The target is a GAF domain-containing protein from a bacterium, and the binder is a nanobody.

Target sequence: MSIIDDFIGALELGQRSGAMTIEKTMDLILAKARRHTAAEAGSIFIVRPNADEPAELKACSLQNDRIQMNQETFSVPINKTSIAGYVAVTGEVVEVDDLYEISPNMPYSFNRSFDDRAGYRSKSMLAFPLKNYQGQVIGVVQLLNHINGVDELGTPTYEPFPFTFVDDMKSLISVLGAMVERTDLLFEIKKLRKEVEALRGIKA

Starting nanobody sequence, with residues numbered sequentially along the chain: EVKLVESGGGLVQPGGSLRLSCAASGSSVSNFYLGWYRQTPGKQRDLVADISPSGTTRYGDSVKGRFTISRDNTKNTVYLQMNSLKPEDTAVYYCYGVVLNLAEYWGQGTQVTVSS

Computed backbone of the complex, before any changes:
């Protein structure tokens, strides 16, 4: 069974039972992507447009096998100061063999401050845009630290993600994009219903 | 957009105490490393203290044993309790936050002056 067929089956079962929230679905998708790519960590970000302010990336799923992550969401600006921001701006897939060795000539950069404080080594990264059917970026998936073995102390050895994983992930990334688009549309419908109710005088 | 706003600075006599607060808005900071730096005129910002998302603390050598950093994620706030203040602690104190490989944030600073 392909990774996408297995995921679709789990999603259908969860939705039929009423046990699956969108947050759990995002977590499941990220966990499957990490398992396939042997990624120690990963994140899903959703683009949140603002009428009066610049759009931001909202962190909607965070997983790290080495660092405990709180499940509360946070938002960050979209710009070149992060790989996720760069992917959101350009719509390009980004693969980085070692985040500490990014050439200063590259259009993106990596901030080491968290790693320095946490005692964590962010090394390899693979980042994908999530696009709606019109080709607009609506989210970003990051995969961090491809594990290939352990050293003498039992510490994971990080290697570049094989770039064949870009092709392997195509179907899962496409499904994730569709799920995010559906979620955005449902949110807009809910918002518009409240506005219509308010205009009709149905207020508390 | 995340904004960090400091409060609690002021004038205090040597040996006195102050408590600084830094309130964050625009996002939850529960996944942030949060902390305090201080700067005297003409010098670089020095680490005073920081605190991990899980509550692990780190202090600059000159403040160990006198200052205590803490966080309250339900209030989106980090605190610095400063005891046994010395004239050498006089500086502008800046709140600082960092989240993953994504973003760094600085407050505008609050003045602390220790003098008789």
């Amino acid at each position: 069974m392909s990774i996408i067929d297995d995921f679709i089956g789990a999603l259908e079962l969860g939705q039929r039972s009423g046990a699956m929230t969108i947050e759990k679905t995002m977590d499941l998708i990220l966990a499957k992507a990490r398992r396939h790519t042997a990624a120690e960590a990963g994140s899903i970000f959703i683009v949140r447009p603002n009428a009066d302010e610049p759009a931001e990336l909202k962190a909607c799923s965070l997983q790290n096998d080495r660092i405990q992550m709180n499940q509360e969401t946070f938002s960050v600006p979209i710009n070149k100061t992060s790989i996720a921001g760069y992917v959101a701006v350009t719509g390009e897939v980004v693969e980085v063999d070692d985040l500490y060795e990014i050439s200063p000539n590259m259009p993106y950069s990596f901030n080491r401050s968290f790693d320095d404080r946490a005692g964590y080594r962010s090394k390899s990264m693979l980042a994908f845009p999530l696009k709606n059917y019109q080709g607009q970026v609506i989210g970003v998936v990051q995969l961090l630290n491809h594990i290939n073995g352990v050293d003498e102390l039992g510490t994971p050895t990080y290697e570049p993600f094989p770039f064949t994983f870009v092709d392997d992930m195509k179907s899962l990334i496409s499904v994730l994009g569709a799920m995010v688009e559906r979620t955005d549309l449902l949110f807009e419908i809910k918002k518009l219903r409240k506005e219509v109710e308010a205009l009709r005088g149905i207020k508390a | 957009e995340v904004k960090l706003v400091e409060s609690g600075g002021g004038l205090v006599q040597p040996g006195g105490s102050l408590r600084l607060s830094c309130a964050a808005s625009g996002s939850s900071v529960s996944n942030f490393y949060l902390g305090w730096y201080r700067q005297t005129p003409g010098k670089q910002r020095d680490l005073v203290a920081d605190i991990s998302p899980s509550g692990t603390t780190r202090y600059g050598d000159s403040v160990k044993g006198r200052f205590t950093i803490s966080r309250d994620n339900t209030k989106n706030t980090v605190y610095l309790q400063m005891n046994s203040l010395k004239p050498e602690d006089t500086a502008v104190y800046y709140c600082y936050g960092v989240v993953l490989n994504l973003a760094e944030y600085w407050g505008q600073g609050t003045q602390v002056t220790v003098s008789s």

Both the structures and the binding outcomes described here are computed from modeled complexes of target and binder; none of them has been measured.

The first step is the mutation Ser30 to Ala, in the nanobody's CDR1. Predicted affinity stays about the same, so the working design keeps Ser30. In that design, the backbone of Ser30 hydrogen-bonds to the target's Asn70, and the residue also hydrogen-bonds to the target's Glu72. Ala30 keeps the backbone bond, but it can only rest against Glu72, because its methyl side chain has no hydroxyl. The side-chain hydrogen bond therefore seems to add little to the prediction, perhaps because the backbone contact remains.

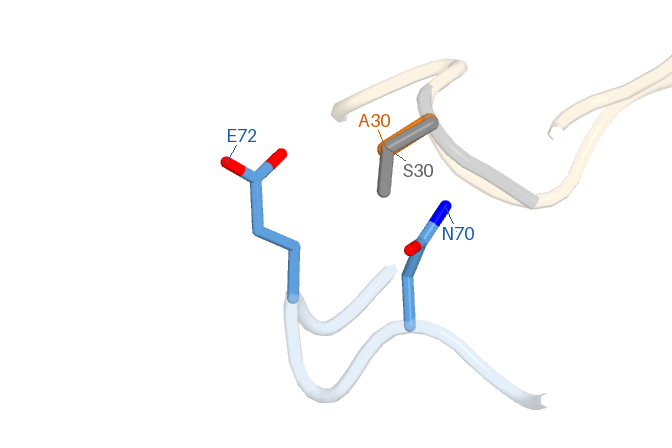
Ser30 to Ala, with the old side chain in gray, the new one in orange and the target's Asn70 and Glu72 in blue. Here and below, any dashes link polar atoms that lie close in one sampled model; a bond that most other predictions lack is treated as absent in the text.

The second step is Asn101 to Arg, in CDR3. The mutant is expected to be a much weaker binder, and Asn101 stays. Asn101 lies against the target's Phe110, in a loop, and Arg101 still does. The losses are in its neighbors: Leu100 no longer touches the target's Met69, Leu102 leaves Phe74, and Ala103 leaves Val76. A likely reading is that a long, charged side chain is poorly accommodated here and disturbs the nonpolar contacts on either side of it.

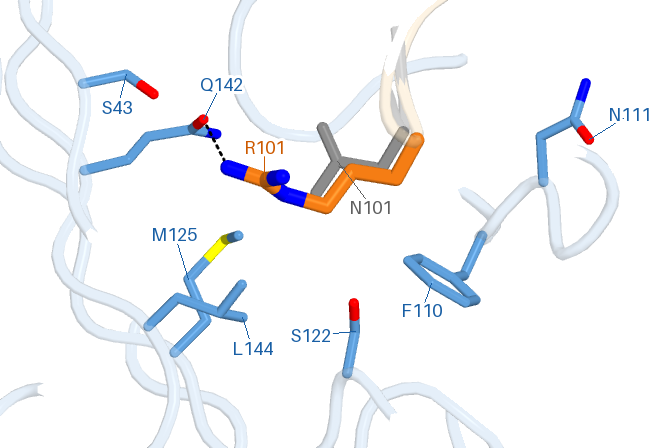
Asn101 to Arg, shown with target residues including Phe110, Asn111, Met125 and Gln142.

Next comes Tyr33 to Asn, in CDR1. It is computed to be strongly unfavorable, and the working design again stands. Tyr33 packs against Phe114, Arg117 and Ala118 on a helix of the target. Asn33 still reaches Phe114 and Arg117 but loses Ala118. Nearby, the binder's Tyr37 gives up its hydrogen bond to Arg117, Val98 its packing on Phe114, and Glu104 its hydrogen bond to Ser113. New contacts from Thr56 and Tyr105 do not make up for this in the prediction. Asn is smaller and more polar than Tyr, and probably covers this helix less well.

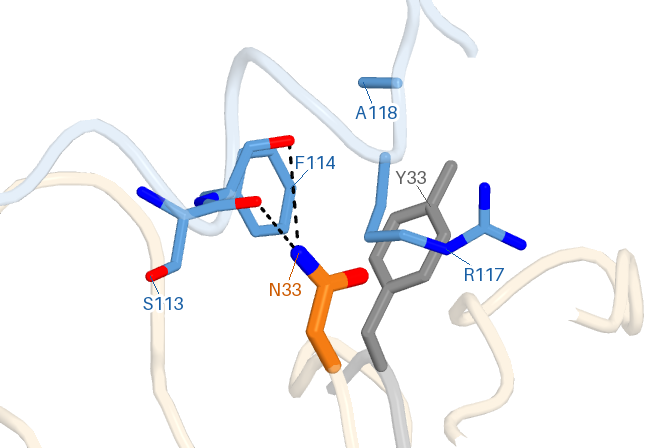
Tyr33 to Asn, beside the target's Ser113, Phe114, Arg117 and Ala118.

The fourth step makes two mutations together, Ser28 to Tyr in CDR1 and Tyr105 to Val at the end of CDR3. The pair comes out far behind in the prediction, and neither is kept. Ser28 hydrogen-bonds to the target's Glu72; Tyr28 instead lies against Thr73 and Phe74. Tyr105 makes only slight contact with the target, around Ser75 to Pro77, and Val105 makes none that lasts. Leu100 also loses Met69, and Glu104 its packing on Asn111. Swapping a polar contact with an acidic residue for aromatic packing may be part of the cost, but the two mutations cannot be separated.

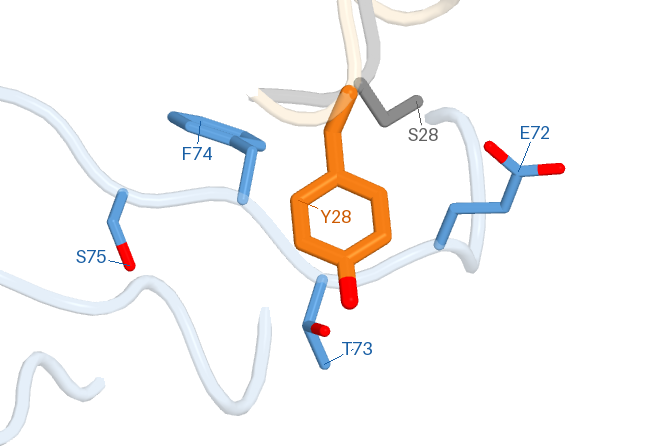
Ser28 to Tyr, near the target's Glu72, Thr73, Phe74 and Ser75.

Another CDR3 pair follows: Tyr96 to Lys and Leu102 to Arg. Together they are expected to give a much weaker binder, and the working design is unchanged. Tyr96 sits at the edge of the interface, just within reach of the target's Ser113 and Arg117. Leu102 is more deeply involved, packing on Phe45, Phe74 and Val76. The model does not place the double mutant reliably, so its new contacts cannot be read. A positive charge would probably suit neither place, one being near Arg117 and the other among nonpolar side chains, but the shares of blame remain unknown.

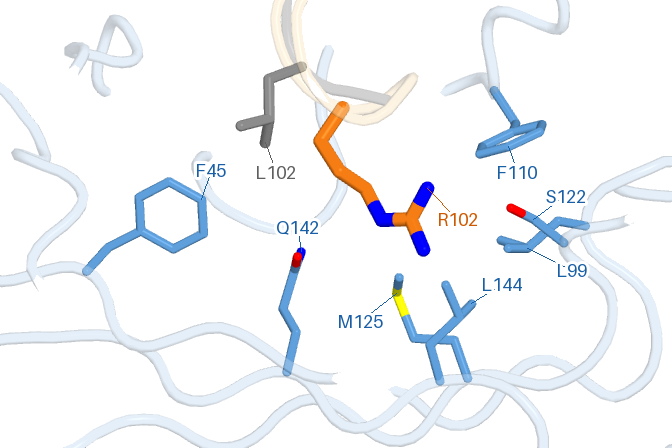
Leu102 to Arg, with target residues including Phe45, Phe110, Met125 and Gln142.

The sixth step is Ser27 to Arg, in CDR1. Predicted affinity decreases sharply, and Ser27 is retained. The side chain of Ser27 hydrogen-bonds to the backbone of the target's Ser75, on a strand. Once again the mutant has no dependable modeled position, so the contacts alone cannot explain the result. It is reasonable to infer that a much larger, charged side chain does not easily replace a small hydroxyl at this spot.

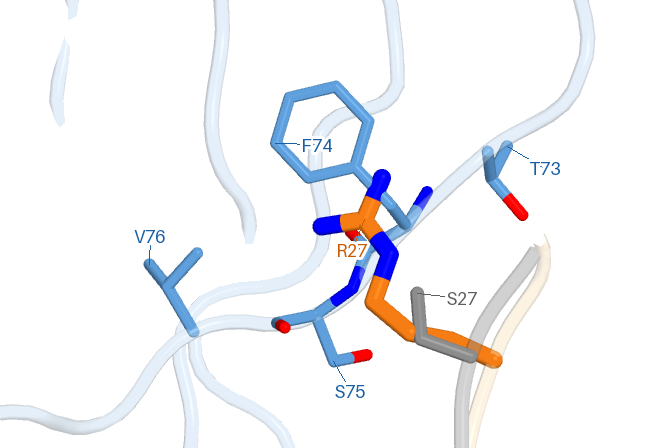
Ser27 to Arg, with the mutant laid onto the earlier design's pose, near the target's Thr73, Phe74, Ser75 and Val76.

Leu100 to Gly, in CDR3, is the next mutation. This one is computed to be highly unfavorable, and the working design keeps Leu100. Leu100 packs on three nonpolar target residues, Met69, Phe74 and Phe114. Gly has no side chain with which to fill that space, which probably accounts for much of the loss, although the modeled placement of the mutant is too uncertain to show what remains.

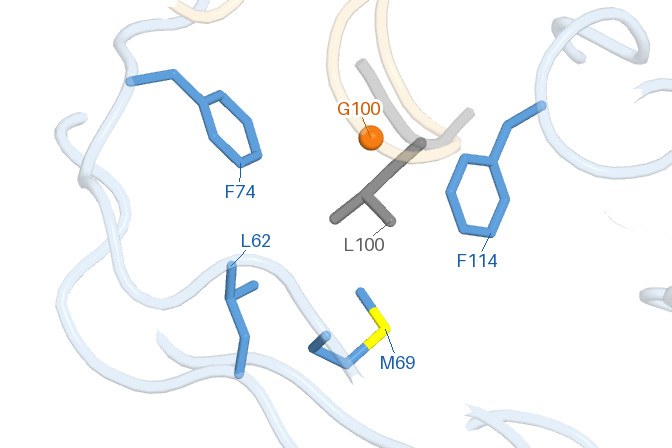
Leu100 to Gly, facing the target's Leu62, Met69, Phe74 and Phe114.

The eighth step returns to the same position with Leu100 to Phe. The mutant is expected to be a stronger binder, and it becomes the working design. Phe100 packs on the same three residues as Leu100 did: Met69, Phe74 and Phe114. Glu104 loses its packing on Asn111, yet the prediction still improves. The list of contacts does not grow, so the gain plausibly comes from a larger, aromatic side chain filling the same nonpolar site more fully.

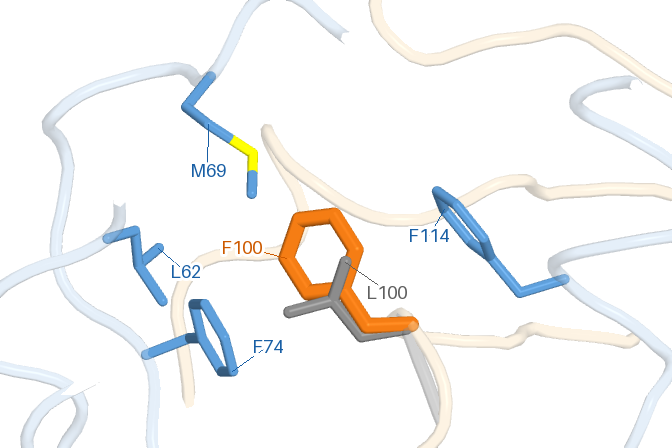
Leu100 to Phe, facing the target's Leu62, Met69, Phe74 and Phe114.

With Phe100 in place, the following step is Glu104 to Asp, also in CDR3. It comes out behind in the prediction, by a plain margin, so Glu104 remains. Glu104 hydrogen-bonds to both Asn111 and Ser113 of the target; Asp104 keeps only the bond to Asn111. The charge is the same, but Asp is one carbon shorter, and this reduced reach likely explains the lost bond. New packing by Asp50 on Arg117 and by Val98 on Ser113 does not compensate.

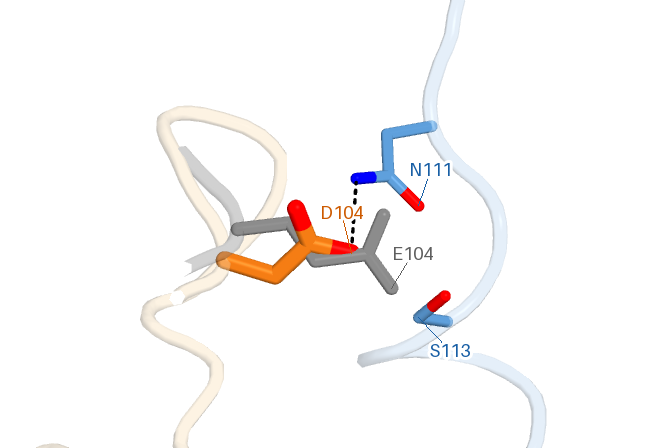
Glu104 to Asp, beside the target's Asn111 and Ser113.

The tenth step again joins two mutations, Tyr33 to Phe in CDR1 and Leu102 to Phe in CDR3. Predicted affinity increases, and both are carried forward. Phe33 packs on Phe114, Arg117 and Ala118, exactly as Tyr33 did, so the hydroxyl appears dispensable for those contacts. Phe102 keeps Leu102's contacts with Phe45, Phe74 and Val76 and adds Ala84 and Gln142. The wider reach of Phe102 is the more visible change, and its larger aromatic ring may well help, but the pair was tested only together and the credit cannot be divided.

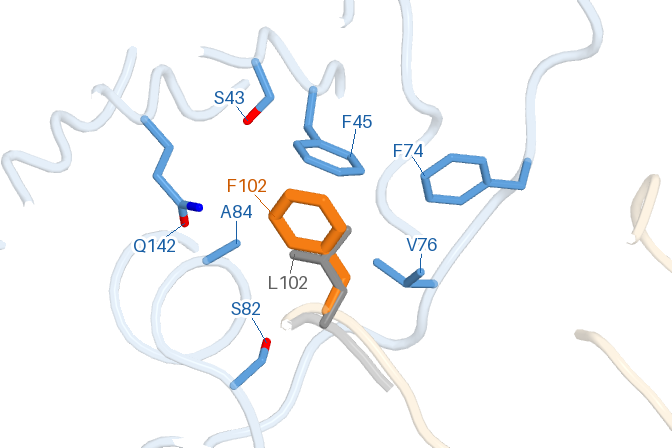
Leu102 to Phe, among the target's Phe45, Phe74, Val76, Ala84 and Gln142.

Now Ser27 to Thr in CDR1 is combined with Ala103 to Val in CDR3. The double mutant is expected to be a much weaker binder and is set aside. Thr27 preserves the side-chain hydrogen bond to the backbone of Ser75 but no longer packs on the target's Phe74. Val103 shifts from Val76 to Pro77. Elsewhere, the backbone of Glu1 loses its hydrogen bond to the target's Glu56. Even one or two extra methyl groups may be awkward at these close contacts, though which mutation matters more is unresolved.

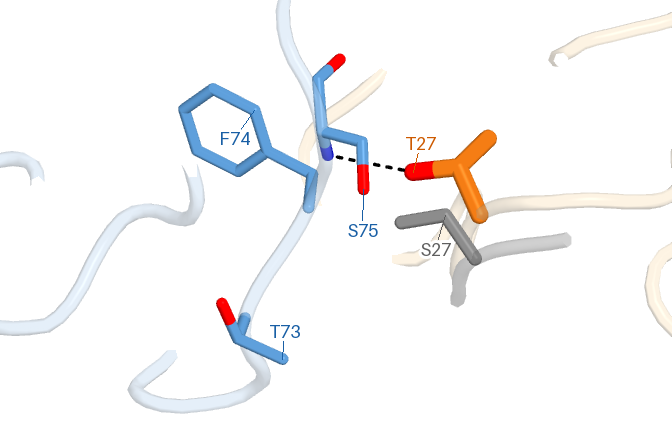
Ser27 to Thr, near the target's Thr73, Phe74 and Ser75.

The twelfth step is Asn31 to Tyr, in CDR1. It is computed to be strongly unfavorable, and Asn31 stays. The Asn31 side chain hydrogen-bonds to the backbone of the target's Asn70 and Glu72 while packing on Asn70 and Phe74. Tyr31 packs on Asn70 and Glu72 but makes neither hydrogen bond. The disruption spreads through CDR1: Ser27 loses its bond to Ser75, and Ser30 its backbone bond to Asn70. The bulky ring is probably a poor substitute for a compact amide that can bond to the target's backbone.

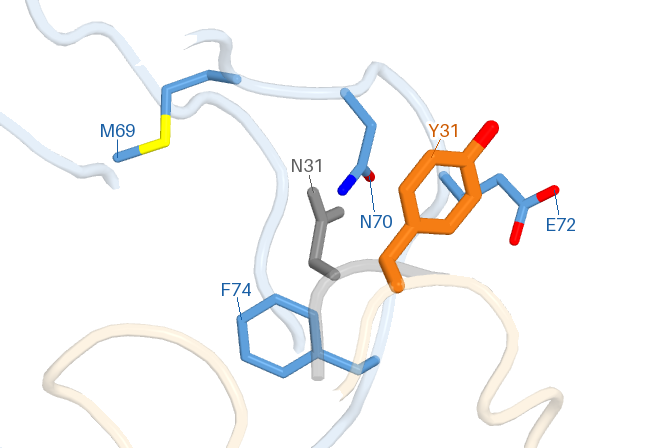
Asn31 to Tyr, over the target's Met69, Asn70, Glu72 and Phe74.

Asp50 to Asn, in CDR2, comes next. Predicted affinity falls steeply, and the working design keeps Asp50. Asp50 forms a salt bridge with the target's Arg117 and packs against it; Asn50 is left with only a marginal contact. Arg58 of the binder also stops packing on Arg117. Asn is close to Asp in size but carries no charge, so losing the attraction between opposite charges is the likeliest reason.

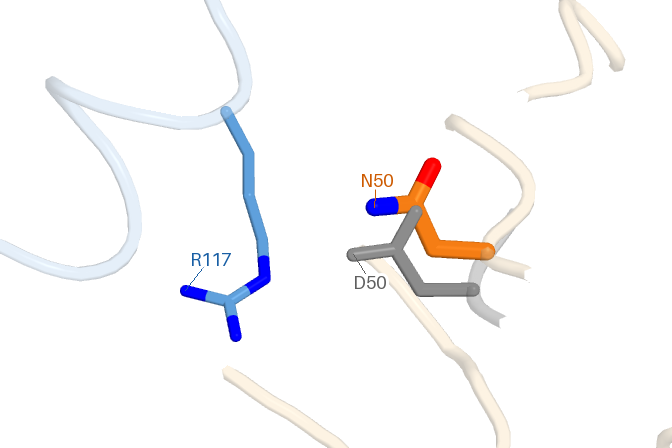
Asp50 to Asn, facing the target's Arg117.

The fourteenth step is Ser27 to Gln. This mutant falls far behind in the prediction, leaving Ser27 in place. At the site itself nothing appears lost: Gln27 still hydrogen-bonds to the backbone of Ser75 and packs on Phe74, and it adds packing on Ser75. Its neighbors do change, as Ser28 loses its packing on Glu72 and Ser30 its backbone bond to Asn70. The longer side chain may push this part of CDR1 out of place, but the contacts do not fully explain so large a drop.

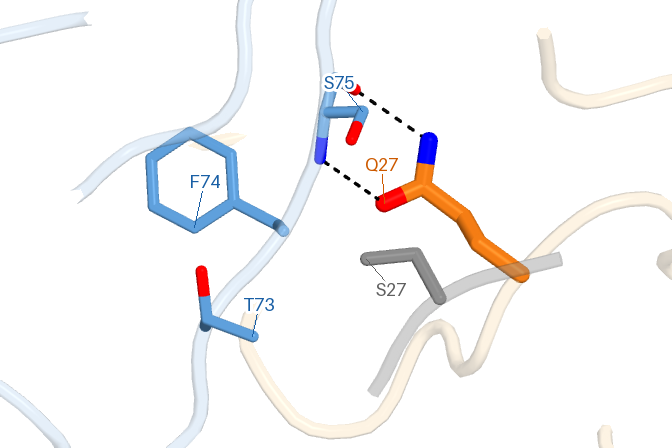
Ser27 to Gln, near the target's Thr73, Phe74 and Ser75.

Tyr96 to Asn, in CDR3, is the fifteenth step. It comes out ahead in the prediction and joins the working design. Tyr96 hydrogen-bonds to the target's Ser113, whereas Asn96 hydrogen-bonds to Arg117. Val98 gains packing on Arg117, while Arg58 loses its own. A small, neutral, polar side chain seems well suited to a place beside this charged residue.

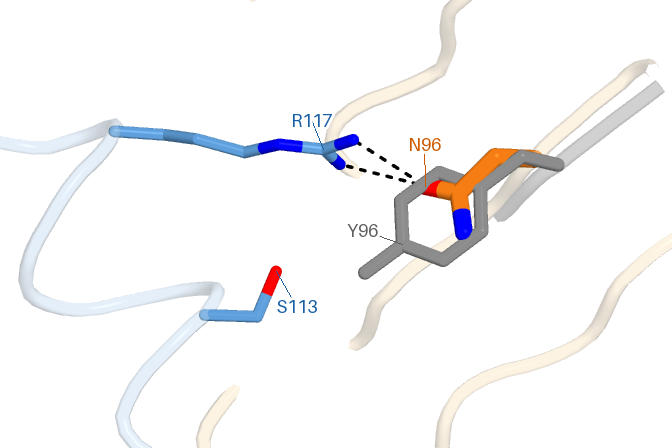
Tyr96 to Asn, beside the target's Ser113 and Arg117.

This last working design is the best overall and is predicted to be a much stronger binder than the starting nanobody. It carries Tyr33 to Phe, Tyr96 to Asn, Leu100 to Phe and Leu102 to Phe.

Final nanobody sequence: EVKLVESGGGLVQPGGSLRLSCAASGSSVSNFFLGWYRQTPGKQRDLVADISPSGTTRYGDSVKGRFTISRDNTKNTVYLQMNSLKPEDTAVYYCNGVVFNFAEYWGQGTQVTVSS

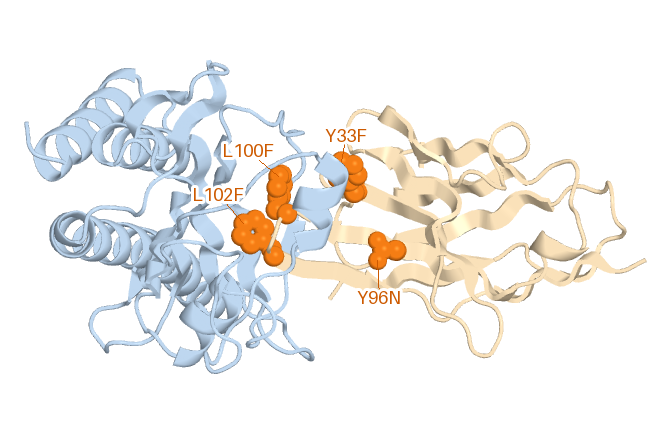
The whole final complex, with the target in pale blue, the binder in pale orange and the side chains that differ from the start as orange spheres.

What the predictions favor on this target is, first, a nonpolar CDR3 tip. Position 100 wants a large nonpolar side chain against Met69 and Phe114: Phe is favored over Leu, and Gly is strongly disfavored. Position 102, among Phe45, Phe74 and Val76, also appears to suit Phe, while Arg looks risky, though both were tried only alongside another mutation. Between them, Asn101 is better not replaced by Arg.

Around the target's Arg117, position 33 favors an aromatic residue over Asn, with the benefit of Phe over Tyr still unproven on its own. Position 96 favors Asn, and Lys there is doubtful. Asp50 is best left acidic: its salt bridge is absent from the final model's contacts, but neutralizing it was costly in the design where it was tested. Glu104 is preferred to the shorter Asp, since it reaches both Asn111 and Ser113.

CDR1 calls for small, polar side chains along Asn70 to Ser75. Ser27 tolerates neither Arg nor Gln in the predictions, and Thr fared badly in a pair. Asn31 should not become Tyr, and Tyr at position 28 is suspect. Ser30 is more forgiving, as Ala does about as well there. Overall, the things to avoid are bulk in CDR1, added positive charge near Arg117 or within the nonpolar patch, and the loss of large nonpolar side chains from the tip of CDR3.